The target was the YbaY family lipoprotein: MRSFLAPLVMIPALMAAACTTSPEPSSDTTEVRVTATYRERIMLPPGHTLTVRIEDVSRADAPSRVLAETRQPLDGRAPPYAVTLSVPNDEIDSRFEYAARAEIRDAAGALRFTTDTRHSVLTRGASNSADIVMVGVR

The starting nanobody, numbered sequentially along its chain: DVQLVESGGGVVQPGGSLRLSCVASGYTVSTSSNGWYRQAPGKEREKVAHINTYGRTKYADSAKGRFTISRDESKNTVYLQMNSLRPEDTAAYYCRAFYLVANAMYWGQGTLVTVSS

All structures and effects described here came from comparing computed models of the complex, and none was measured.

The first design, Tyr54→Trp in the nanobody's CDR2, reduced predicted binding. The tyrosine had hydrogen-bonded to the target's Asp56 and lain against its Arg65 and Phe96. Of these, tryptophan kept only Arg65, and the pose shifted, bringing the binder's Trp107 against the target's Glu24. The larger ring probably could not reproduce the phenol's fit, and the starting sequence remained the baseline.

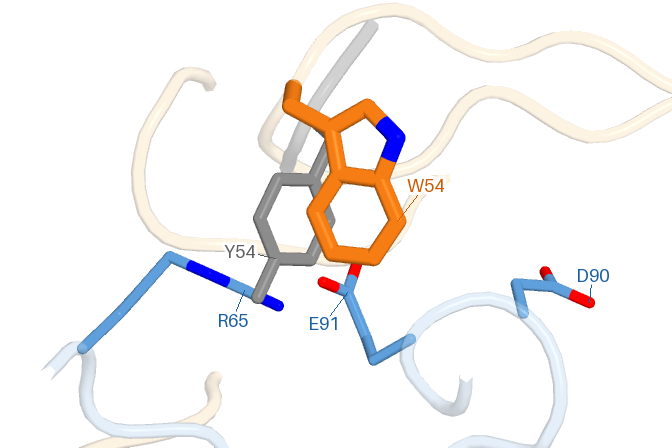
Tyr54→Trp near target Arg65, Asp90 and Glu91, with the old binder superposed on the new pose, the old side chain gray, the new one orange and target residues blue. In every panel, a dashed line is a polar contact in that particular model; the text follows the consensus of the predictions, so the two can differ.

Leu100→Tyr, in CDR3, was strongly disfavored by the calculation. Leucine had rested against the target's Leu67, Pro88 and Glu91 while its backbone hydrogen-bonded to that of Glu69. The variant could not be placed reliably, so any explanation is tentative, but a hydroxyl may be hard to accommodate in this partly hydrophobic site.

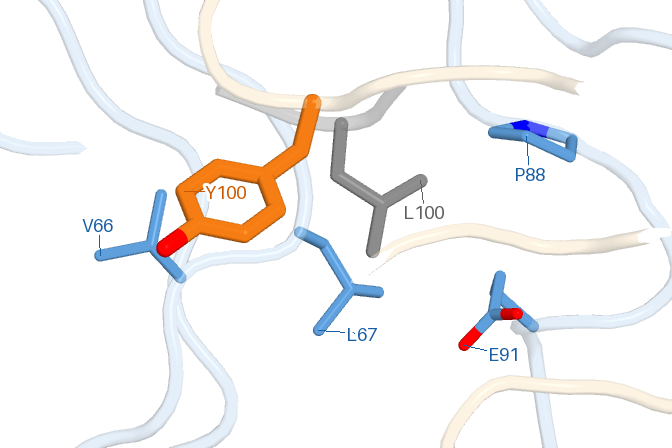
Leu100→Tyr overlaid on the baseline pose, with target Val66, Leu67, Pro88 and Glu91.

Thr53→Asp, in CDR2, was predicted to destabilize the complex severely. Threonine had touched the target's Glu91 and hydrogen-bonded to it through both side chain and backbone. No dependable pose emerged with aspartate, plausibly because it put one carboxylate next to another.

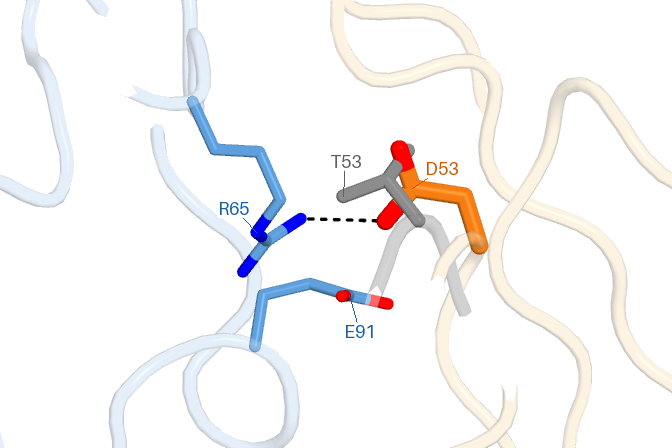
Thr53→Asp beside target Arg65 and Glu91.

With Thr28→Ser + Met105→Leu, predicted binding was essentially unchanged. Position 28, in CDR1, made no lasting contact either way. In CDR3, Met105 had made none either, and leucine only grazed the target's Thr20, Thr21 and Ser22. The pose moved and the binder's Thr53 gained a hydrogen bond to the target's Arg65, without net benefit, so the pair was not kept.

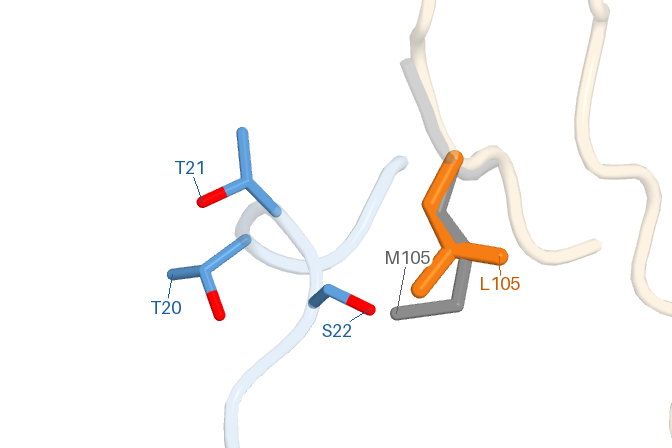
Met105→Leu near target Thr20, Thr21 and Ser22, with the old binder superposed on the new pose.

Phe98→Leu + Leu100→Trp was expected to reduce affinity sharply. In the baseline, CDR3's Phe98 covered the target's Thr29, Ser86 and Pro88, sharing that proline with Leu100. The variant had no convincing pose. Either removing one ring or adding a bulkier one nearby could have been responsible.

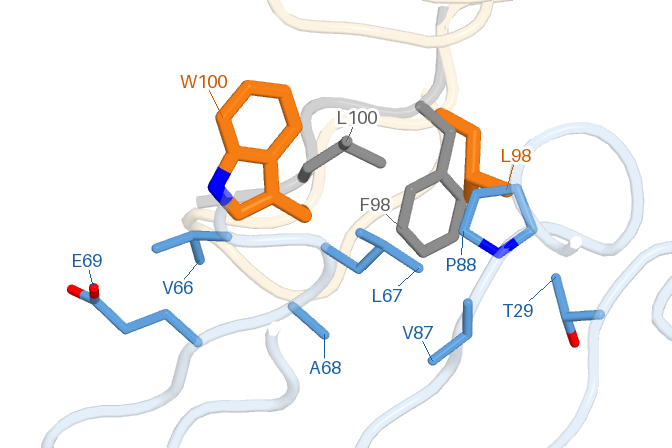
Phe98→Leu + Leu100→Trp overlaid on the baseline pose, with target Thr29, Val66 to Glu69, Val87 and Pro88.

The calculation also heavily disfavored Asn52→Leu in CDR2. Asparagine had sat against the target's Asp90 and Glu91 and hydrogen-bonded to the Asp90 backbone. Leucine has a similar size but cannot make that bond, which may be why the model found no secure placement.

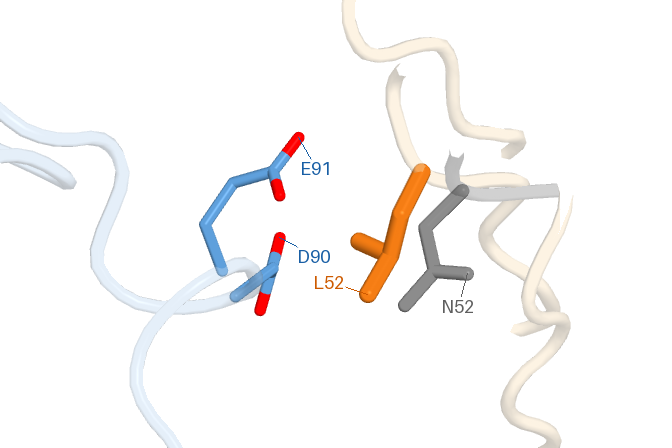
Asn52→Leu beside target Asp90 and Glu91.

Predicted binding fell steeply with Leu100→Lys, and the pose was again uncertain. Although the target's Glu91 offered a possible charge partner, the leucine had also contacted its Leu67 and Pro88, surfaces that would presumably suit a charged amine poorly.

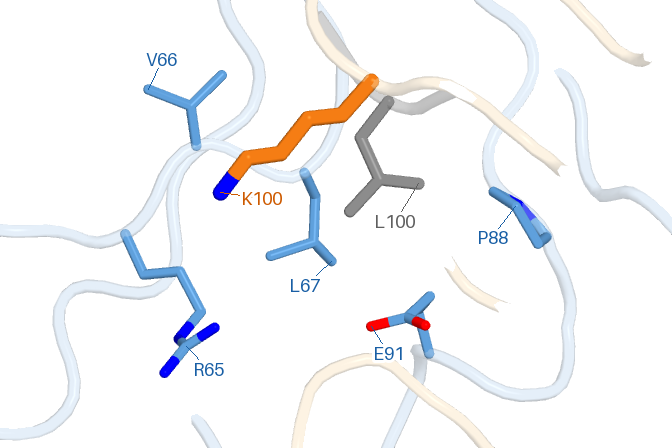
Leu100→Lys overlaid on the baseline pose, with target Arg65, Val66, Leu67, Pro88 and Glu91.

Leu100→Phe greatly improved predicted binding and became the baseline. Phenylalanine retained leucine's contacts with the target's Leu67, Pro88 and Glu91, and the backbone bond to Glu69. Meanwhile the binder's Thr53 exchanged its side-chain bond to Glu91 for one to the target's Arg65, and also packed against that arginine. The ring probably filled the same site more fully, and the contrast with tyrosine suggested that it had to be entirely nonpolar.

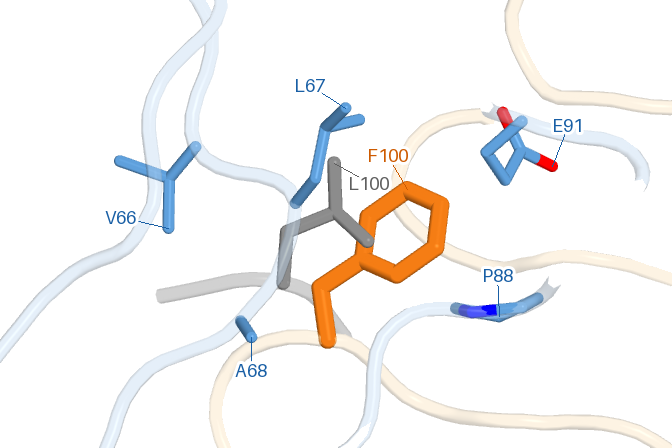
Leu100→Phe among target Val66, Leu67, Ala68, Pro88 and Glu91.

Met105→Trp was predicted to stabilize the complex further and was carried forward. In this baseline methionine lay against the target's Pro25, whereas tryptophan spread over its Asp28, Thr29 and Pro88. The broad indole seemed to cover a surface that neither methionine nor the leucine tried earlier had engaged.

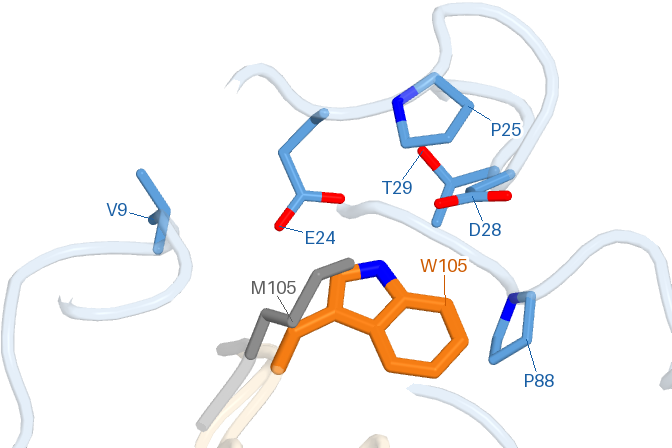
Met105→Trp with target Glu24, Pro25, Asp28, Thr29 and Pro88.

Thr53→Lys was expected to weaken binding drastically. Threonine now contacted both Arg65 and Glu91 of the target, and lysine left the model without a trustworthy pose. With aspartate also disfavored, the likely reading was that either charge would meet a like-charged neighbor here, and lysine's length may have added crowding.

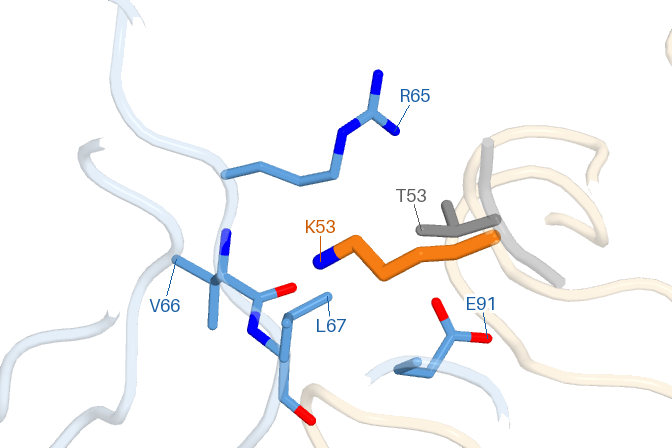
Thr53→Lys overlaid on the baseline pose, with target Arg65, Val66, Leu67 and Glu91.

Asn52→Leu, repeated on the newer baseline, again reduced predicted binding greatly. This time a pose was available: leucine lay against the target's Asp90 and Glu91 but lacked the bond to the Asp90 backbone. The binder's Tyr54 also lost its bond to the target's Asp56, and Asn103 lost contact with the target's Thr70. New contacts from the binder's Thr53, Lys58 and Phe100 did not compensate, suggesting that the asparagine helped position CDR2.

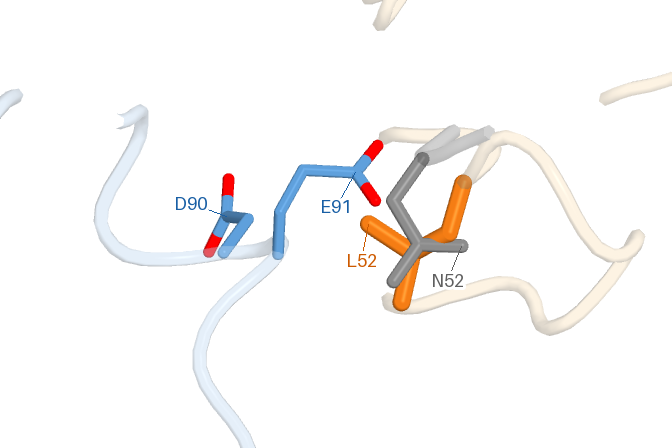
Asn52→Leu against target Asp90 and Glu91.

Arg56→Ser, in CDR2, made little difference to predicted binding and was not adopted. Arginine had formed a salt bridge with the target's Asp93 but also sat near its Arg95, while serine made no persistent contact. Losing an attraction and a repulsion together may have roughly canceled out.

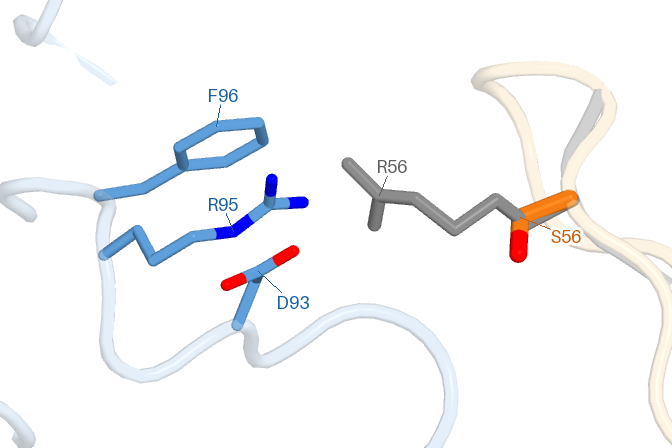
Arg56→Ser near target Asp93, Arg95 and Phe96.

Tyr54→His was disfavored by the calculation. Histidine preserved the bond to the target's Asp56 and the packing on its Arg65 and Phe96, and even added a bond to Arg65. The only contact lost was between the binder's Asn103 and the target's Thr70, so the contacts did not readily explain the result. Both a larger and a smaller ring had now scored below tyrosine.

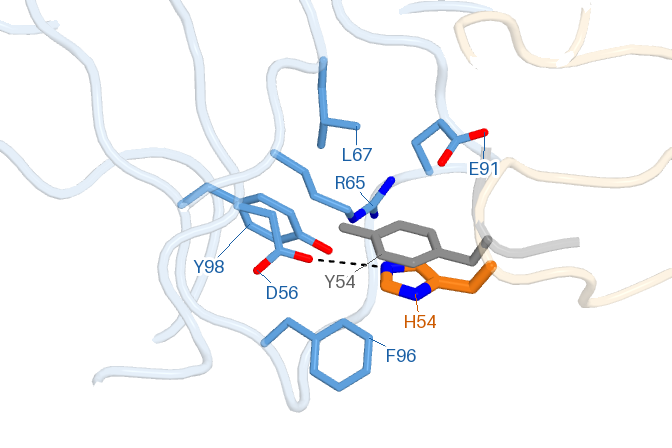
Tyr54→His with target Asp56, Arg65, Phe96 and Tyr98.

Ser33→Val, in CDR1, was predicted to be strongly destabilizing. Serine had fitted against the target's Pro88 and Glu91 and hydrogen-bonded to the glutamate. Valine touched both, as well as Asp90, but could not make the bond. The pose shifted, and although the binder's Thr53 regained its side-chain bond to Glu91, it stopped packing on Arg65. The binder's Lys58 and Phe100 lost their respective contacts with Asp90 and Leu67. This spot apparently needed a small polar residue.

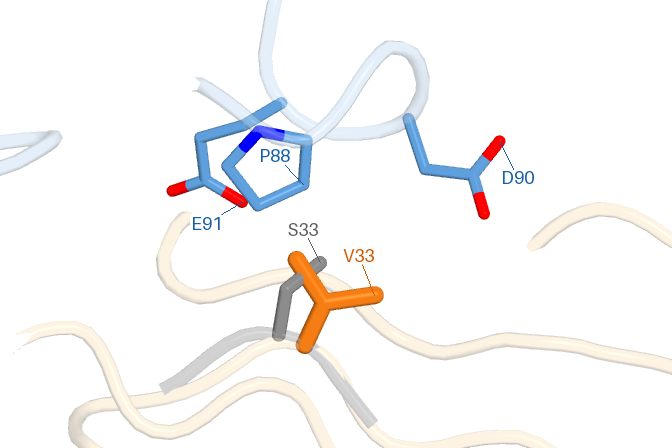
Ser33→Val against target Pro88, Asp90 and Glu91.

Ser30→Ile + Val101→Tyr was expected to enhance affinity, and the pair entered the baseline. In CDR1, serine had brushed the target's Arg65, and isoleucine made no stable contact. In CDR3, valine had only skimmed the target's Glu69, whereas tyrosine lay across Val66 and Glu69, though the neighboring Phe100 lost touch with the target's Pro88. The contacts pointed toward the tyrosine, but neither substitution was tested alone.

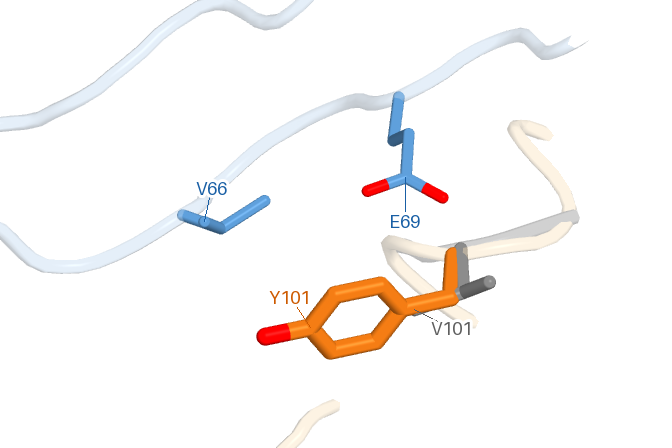
Val101→Tyr beside target Val66 and Glu69.

Thr53→Val left predicted binding about the same, and threonine was retained. Valine gave up the hydrogen bond to the target's Arg65 but kept the packing on Arg65 and Glu91 and the backbone bond to Glu91. Set beside the aspartate and lysine results, this implied that a compact, uncharged side chain mattered more than the hydroxyl.

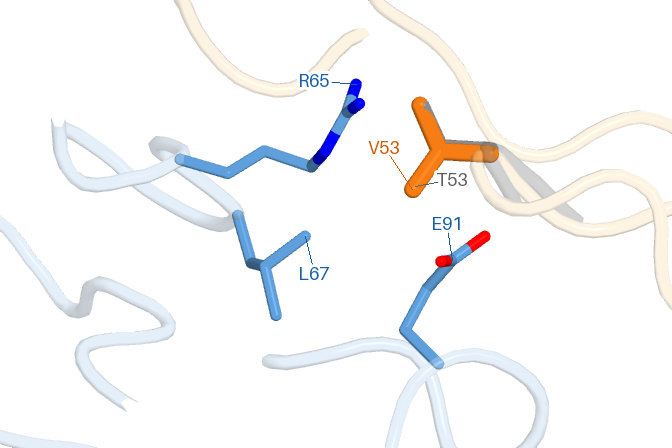
Thr53→Val with target Arg65, Leu67 and Glu91.

The best design carried Ser30→Ile + Leu100→Phe + Val101→Tyr + Met105→Trp, and it had a confidently modelled interface and far better predicted binding than the start.

Its sequence was: DVQLVESGGGVVQPGGSLRLSCVASGYTVITSSNGWYRQAPGKEREKVAHINTYGRTKYADSAKGRFTISRDESKNTVYLQMNSLRPEDTAAYYCRAFYFYANAWYWGQGTLVTVSS

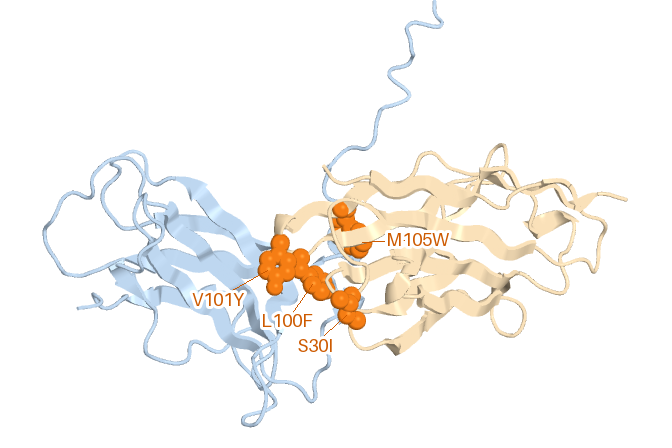
The final complex, with the target pale blue, the binder pale orange and the side chains that differ from the start as orange spheres.

Overall, the predictions favored an aromatic CDR3 along the target's strands and Pro88. Phenylalanine at binder position 100 gave the largest gain, ending up against the target's Val66, Leu67 and Glu91, whereas tyrosine and lysine there were strongly disfavored. Tryptophan was preferred at 105, over the target's Asp28, Thr29 and Pro88. The binder's Tyr101 extended the covered surface, although its benefit was seen only together with Ile30. Its Phe98 and Asn103 held the target's strand around Ser86, but were never varied individually.

Around the target's acidic Asp90 and Glu91, the predictions favored keeping the small hydrogen-bonding residues Ser33 and Asn52 and avoiding aliphatic replacements. Binder position 53 accepted threonine or valine but neither charged residue tried, and tyrosine remained the preferred ring at 54, facing the target's Asp56, Arg65 and Phe96. The binder's Lys47, His50 and Lys58 also engaged Asp90, and its Arg96 paired with the target's Glu24 and Asp28, though their importance went untested. The salt bridge from the binder's Arg56, by contrast, appeared dispensable.